A binder for this bacterial SRPBCC family protein faces a mostly greasy site: helices rich in methionine, isoleucine and phenylalanine lie beside strands and loops that mix nonpolar side chains with charged ones. The nonpolar patches offer few side-chain hydrogen bonds to orient a partner, so the chemical problem is to match their shape while accommodating the polar groups nearby.

Target sequence: MKVSTQIDINSTKEKVWQVITDIENSANVISGIINIEILHPAEGDFVGLKWRETRKMFGKEAQEIMWITDSKEVHYYQTRAESHGAVYISRLAITEKNNDVVTLEMSFEGQSITLMAKIMSGIFSIFMKKSMRKALEIDLQDIKNYCEAN

The starting design, a helical minibinder of 74 residues: SAKELLAYAARAYQNPDHEKEFYDFIVKKLEENEDKSDLEKRILKLLKKFNESDIKELTEAFRGPVLHFGVYDQ

The predicted pose of the binder on its target:
């Protein structure tokens, strides 16, 4: 189960990279994030940074632990989370469109390990495909707004 | 619709007594679709075998991607 979308940002790749890698500041950038708690620092080249992310889900606070598994400076990074028999991989990738505009692509992928996770993934793809893409668009718009205002 | 499914998921998250209503909604929507894909047919067949423990596990498993993909504010 994978969904991706992209947005054009009127900024430089260096500025966008600075914003998207400042994980601790993400609560000020992404409207859905209430809090970030750094659990482990990066080991080098951003990889190994681990945090607890708090969001409000259905009126209650819910938390997920995520960490950076791969990164190429000013190009992309990947995150991993594990939950309820599934592995979740997210990716943010920057490409230059021209000197003053970059394209930021965001993708989320769920990899089902257990039978229940496979059934749930099937249900999610039947009912939620458009909603998943819209959720990515909201986060990308938040990043765009932040980069262009600051 | 996705909005309706999320509403049922939210009620089940607030109170486990609503977990069956979440399951029933999914089954109903799949049964109502007369032009089911092969995936939809397989999912419905599996769901029809669920007991109460399976329904609870499904409700809990659904929260993972809801949280991770951030779809709860749709």
């Amino acid at each position: 189960m994978k969904v991706s979308t992209q947005i054009d940002i009127n900024s430089t790749k260096e500025k966008v990279w600075q914003v998207i890698t400042d994980i601790e500041n993400s609560a000020n950038v992404i409207s859905g994030i209430i809090n970030i708690e750094i659990l482990h620092p990066a080991e080098g080249d951003f990889v190994g940074l681990k945090w607890r992310e708090t969001r409000k889900m259905f009126g209650k606070e819910a938390q997920e632990i995520m960490w950076i598994t791969d990164s190429k400076e000013v190009h992309y990074y990947q995150t991993r989370a594990e939950s309820h028999g599934a592995v979740y991989i997210s990716r943010l990738a920057i490409t230059e469109k021209n000197n003053d505009v970059v394209t930021l692509e965001m993708s989320f992928e769920g990899q089902s390990i257990t039978l229940m996770a496979k059934i749930m993934s099937g249900i999610f793809s039947i009912f939620m495909k458009k909603s998943m893409r819209k959720a990515l668009e909201i986060d990308l718009q938040d990043i765009k707004n932040y980069c262009e205002a600051n | 619709s996705a909005k309706e499914l999320l509403a049922y998921a939210a009620r089940a998250y607030q109170n486990p007594d609503h977990e069956k209503e979440f399951y029933d909604f999914i089954v109903k929507k799949l049964e109502e679709n007369e032009d089911k894909s092969d995936l939809e047919k397989r999912i419905l067949k599996l769901l029809k075998k669920f007991n109460e423990s399976d329904i609870k596990e499904l409700t809990e498993a659904f929260r993972g991607p809801v949280l991770h993909f951030g779809v709860y504010d749709q």

No experiments are involved here; all structures and binding effects are computational predictions. Each variant is made from and compared with the parent sequence, meaning the best design up to that point. Mutations are always in the binder, and target residues are labelled as such.

## Variant 1: D54F+F62M

With D54F+F62M, predicted affinity falls sharply. In helix 4 of the parent sequence, the F62 ring spans target M120, F124 and M128, whereas methionine keeps only the first of these. F54 packs against target M116, which the aspartate only grazed, but binder F50 loses its contacts. Giving up a broad ring is a plausible cost, although the two mutations cannot be separated.

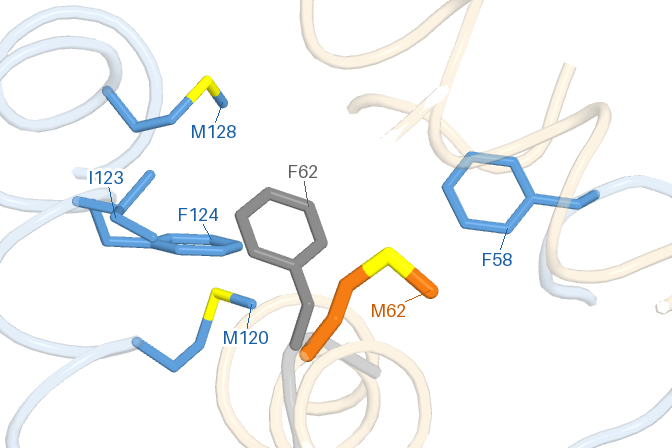
F62M, with the old side chain in gray, the new one in orange, and target F58, M120, I123, F124 and M128 in blue. These views use one predicted model apiece and draw its polar contacts as dashes; the text follows the consensus of the predictions, so the two can differ.

## Variant 2: L5M+V71R

Predicted affinity falls steeply for L5M+V71R. V71, in the loop after helix 4, nestles among target F124, M128, S131 and M132. Arginine leaves that patch and forms a salt bridge with target D139, close to the like charge of target R55. In helix 1, M5 adds target F124 to the leucine's contacts. The salt bridge probably does not repay the lost nonpolar burial.

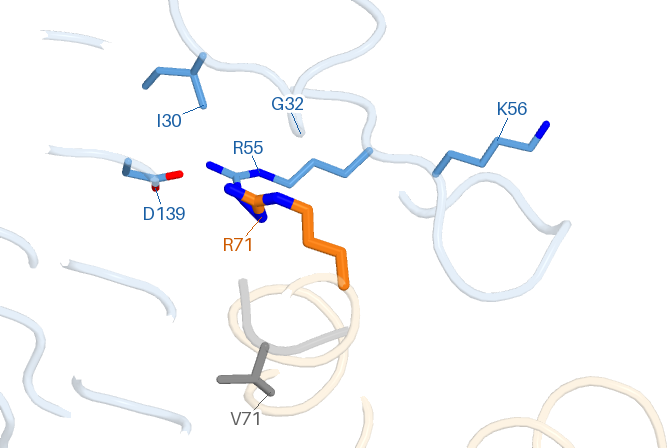
V71R near target G32, R55 and D139, with the old binder laid onto the new pose.

## Variant 3: L5Y

L5Y alone makes predicted affinity fall a long way. Tyrosine retains target F127 and M128 and also reaches target I123 and F124. Elsewhere, however, binder L30 and L39 lose target I126, and binder I43 loses target I119. The larger ring may prop helices 2 and 3 away from the surface, so a side chain's own contacts can mislead.

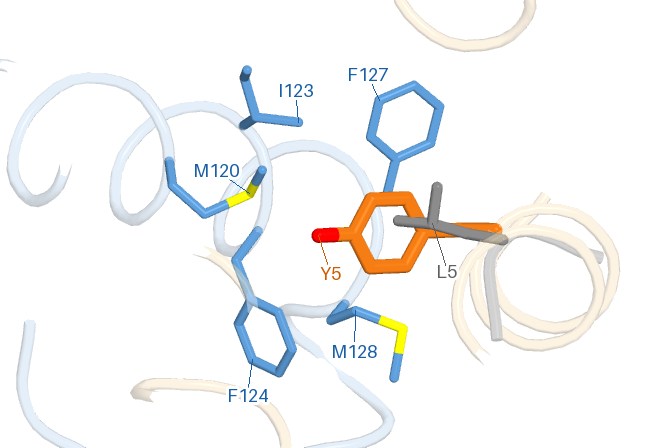
L5Y among target I123, F124, F127 and M128.

## Variant 4: F50H

F50H brings a large fall in predicted affinity. From the loop between helices 3 and 4, phenylalanine rests on target M116 and I119, while histidine finds no lasting contact. Its smaller, more polar ring is likely a poor partner for these two nonpolar side chains.

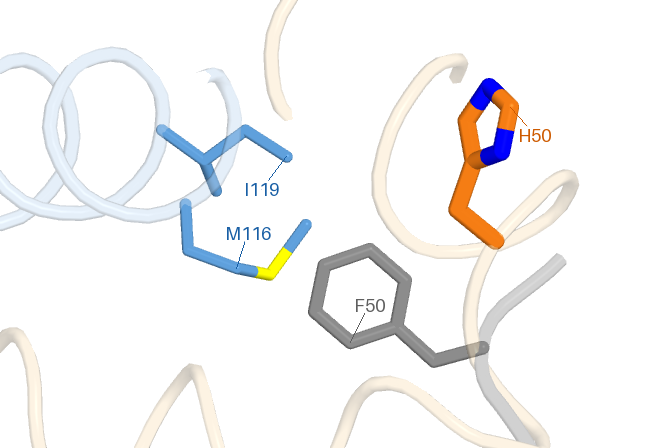
F50H beside target M116 and I119.

## Variant 5: F62L+Y72R

For F62L+Y72R, predicted affinity falls sharply. L62 holds target M120 and F124 but misses target M128. In the terminal loop, Y72 lies along target R55, K56, M57 and F58; arginine trades all of this for a salt bridge with target D139. Again an ion pair accompanies lost packing, though either mutation could be responsible.

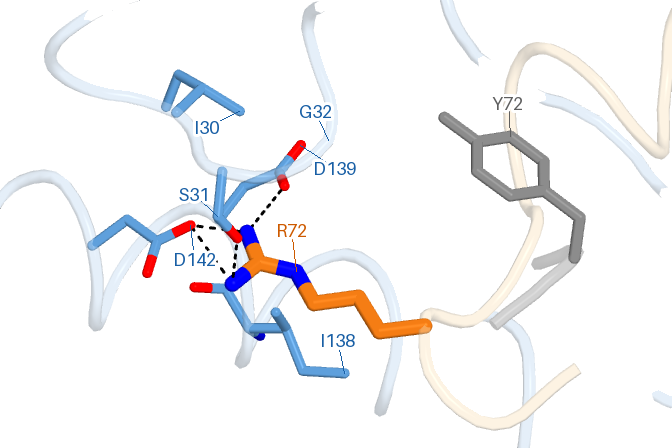
Y72R near target G32, I138, D139 and D142, with the old binder laid onto the new pose.

## Variant 6: F50W

Predicted affinity falls far with F50W. The binder can no longer be placed reliably, so the fate of the contacts with target M116 and I119 is unknown. Together with F50H, this suggests that position 50 needs the size and nonpolar character of phenylalanine, beyond simply an aromatic ring.

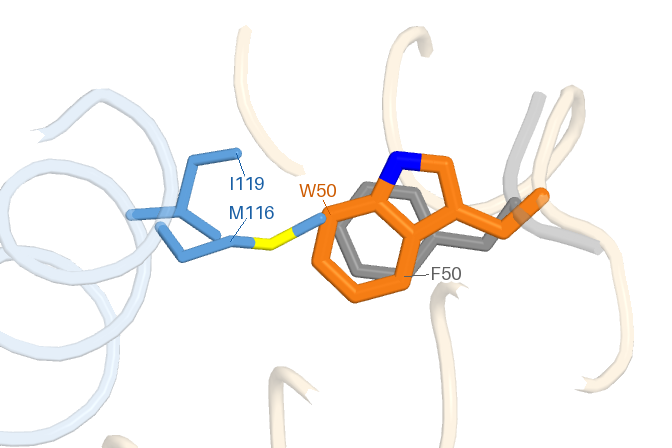
F50W with target M116 and I119.

## Variant 7: Q14M+E40D

Q14M+E40D produces a steep fall in predicted affinity. In helix 1, Q14 hydrogen bonds to the backbone of target F58; methionine instead leans on target K60. In helix 3, the shorter D40 still touches target I126, but neighbouring binder L39 and I43 each lose a contact. The missing hydrogen bond, looser helix packing or both may contribute.

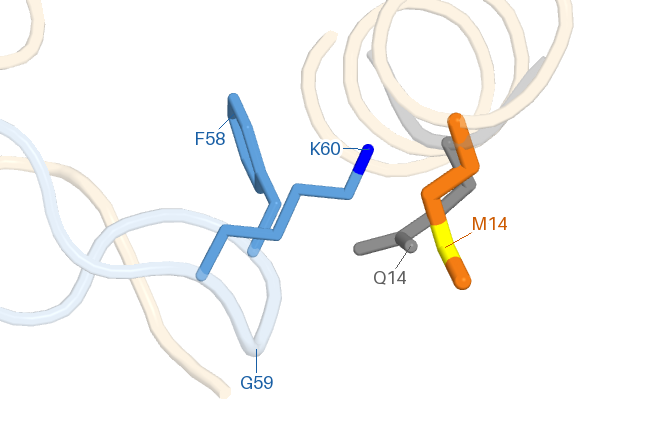
Q14M next to target F58, G59 and K60.

## Variant 8: A61T

With A61T, predicted affinity rises. Alanine at this helix 4 position touches only target M120, whereas threonine reaches target M116 as well. Binder L39 also gains target G122. The small branched side chain seems to fill spare room between two flexible methionines. A61T is carried forward into the parent sequence.

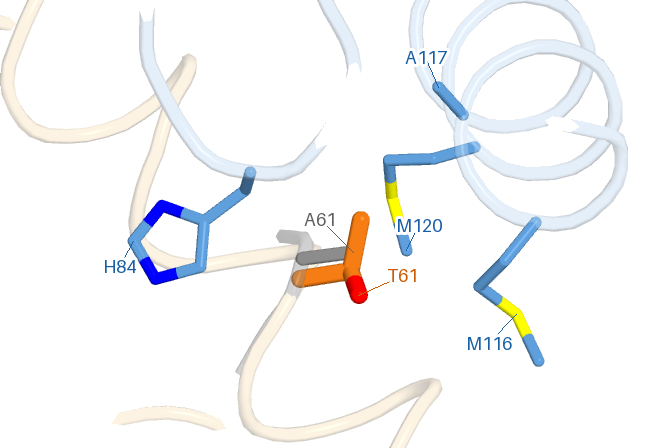
A61T among target H84, M116, A117 and M120.

## Variant 9: L46H+G64A

Predicted affinity holds roughly steady with L46H+G64A. H46 in helix 3 meets target I119 as leucine did. In helix 4, A64 settles against target H84, which glycine only brushed. Both changes may be tolerated, or their effects may cancel; neither is kept.

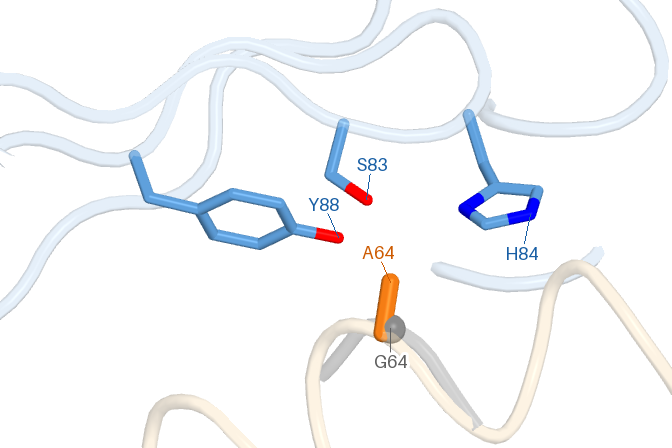
G64A beside target S83, H84 and Y88.

## Variant 10: Y13E+L47Y

Y13E+L47Y makes predicted affinity fall sharply. In the parent sequence, Y13 of helix 1 covers target M57, F58 and K60, while L47 of helix 3 only skims target I119 and I123. The variant's placement is too uncertain to read new contacts. Replacing a ring with a charge could be costly, as could added bulk at position 47.

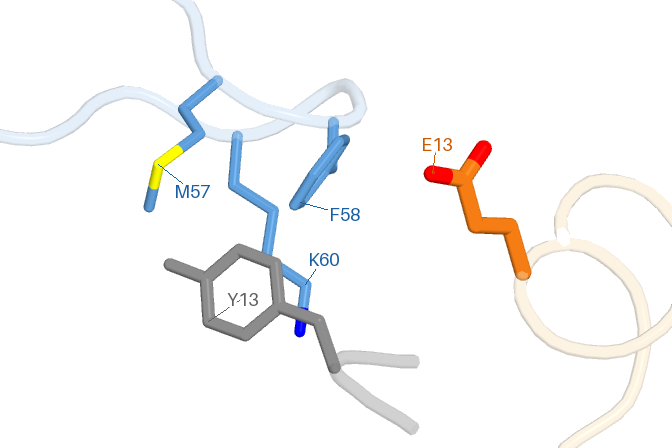
Y13E near target M57, F58 and K60, with the variant laid onto the earlier design's pose.

## Variant 11: L6Q+L67K

Predicted affinity falls with L6Q+L67K. Q6 in helix 1 still meets target F58 and M128, placing an amide against nonpolar groups. K67 in helix 4 keeps target M57 and A62, loses target R55 and hydrogen bonds to the backbone of target Q63. Polar groups must shed water to enter an interface, and the new hydrogen bonds here and in the binder's tail may not cover that cost.

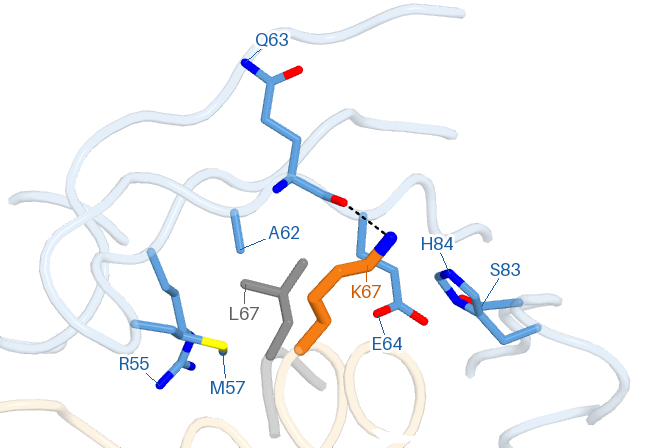
L67K among target R55, M57, A62 and Q63.

## Variant 12: L6M+Y72K

L6M+Y72K leads to a fall in predicted affinity. M6 preserves the contacts with target F58 and M128, but K72 has no stable partner where tyrosine lay on target K56, M57 and F58. As with Y72R, the missing ring is a likely cause, though neither variant isolates it.

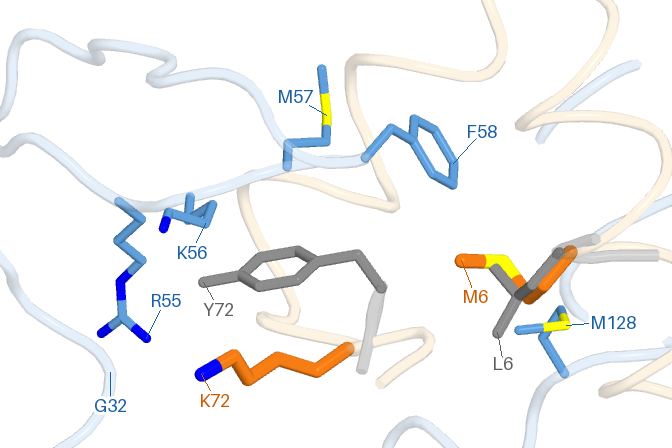
Y72K and L6M with target K56, M57, F58 and M128.

## Variant 13: E40F+F69L

For E40F+F69L, predicted affinity falls. F69 in helix 4 reaches target M1, Y88, F108 and M132, and leucine retains only the last two. F40 touches just target I126, as glutamate did, while nearby binder residues lose contacts. An underfilled pocket at position 69 or crowding around position 40 could explain the result.

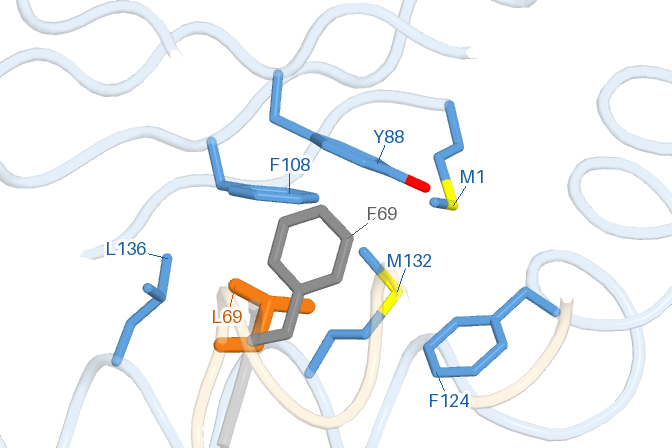
F69L among target M1, Y88, F108 and M132.

## Variant 14: A2V

A2V causes a large fall in predicted affinity. Both side chains touch target M128 from the start of helix 1, so the local contact does not explain it. Farther along, binder A9 loses target F58 and binder Y13 loses target M57 and K60, hinting that extra bulk shifts the helix.

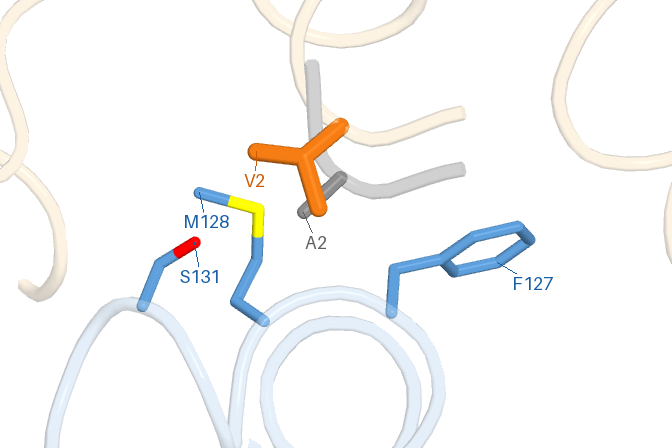
A2V beside target F127, M128 and S131.

## Variant 15: L47F+E57Y

Predicted affinity falls steeply with L47F+E57Y. In the parent sequence, L47 lies at the fringe of target I119 and I123, and E57 of helix 4 rests on target M116. No dependable binding arrangement emerges for the variant. Both variants with a ring at position 47 end this way, which suggests limited room, but each carries a second mutation.

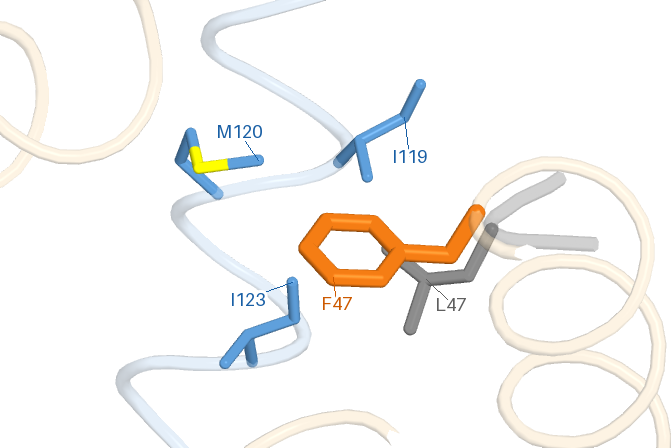
L47F with target I119, M120 and I123.

## Variant 16: A10K+P65A

For A10K+P65A, predicted affinity rises. K10 in helix 1 keeps the contact with target F58, presumably through its hydrocarbon stem. A65 retains target F124 and exchanges target Y88 for target M120, while binder T61, F62 and F69 each gain a contact. Proline cannot donate a backbone hydrogen bond, so removing it may let helix 4 seat better, although neither mutation is tested alone. The rise comes despite the loss of binder Q14's hydrogen bond. Both mutations join the parent sequence.

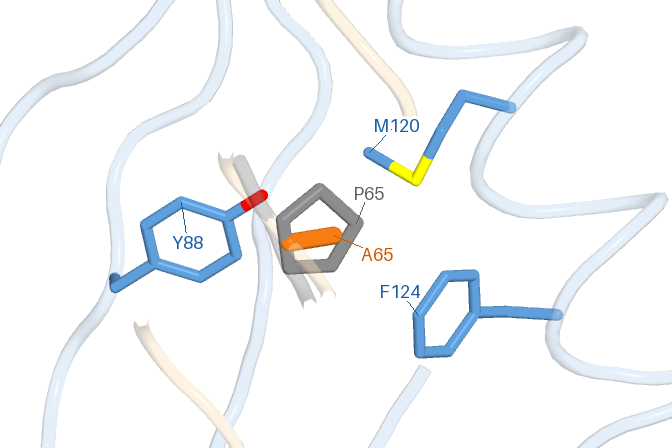
P65A among target Y88, M120 and F124.

## Variant 17: A2P+F62G

With A2P+F62G, predicted affinity falls sharply. P2 still touches target M128, but glycine makes only glancing contact where F62 pressed against target M120, I123 and F124. Glycine probably leaves a cavity and loosens helix 4. Given the sensitivity seen with A2V, proline may share the blame.

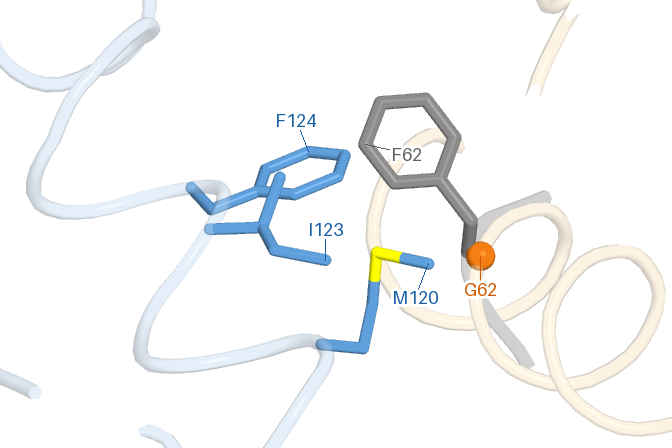
F62G beside target M120, I123 and F124.

## What this target wants

The best design is variant 16, which carries A10K+A61T+P65A and has a predicted affinity far above that of the start.

Final sequence: SAKELLAYAKRAYQNPDHEKEFYDFIVKKLEENEDKSDLEKRILKLLKKFNESDIKELTETFRGAVLHFGVYDQ

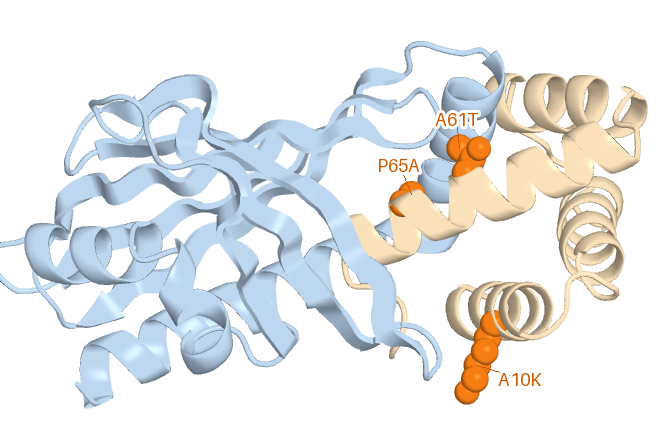
The final complex, with the target in pale blue, the binder in pale orange and the side chains that differ from the start as orange spheres.

The predictions favor a continuous nonpolar face over the target's helical stretch from M116 to M132. Binder helix 4 supplies its centre through L58, F62, V66 and F69, flanked by L5, F50 and V71. Single mutations support phenylalanine over histidine or tryptophan at position 50, leucine over tyrosine at 5, and alanine over valine at 2. Paired mutations suggest, less directly, keeping phenylalanines at 62 and 69, aliphatic side chains at 6, 67 and 71, and tyrosines at 13 and 72 against target M57 and F58.

The predicted gains come with small side chains in helix 4: threonine at 61, and alanine at 65 together with lysine at 10 in helix 1. The predictions disfavor extra bulk near the start of helix 1, polar groups on greasy patches, and salt bridges bought at the expense of packing. They favor filling small gaps while the existing aromatic contacts stay in place.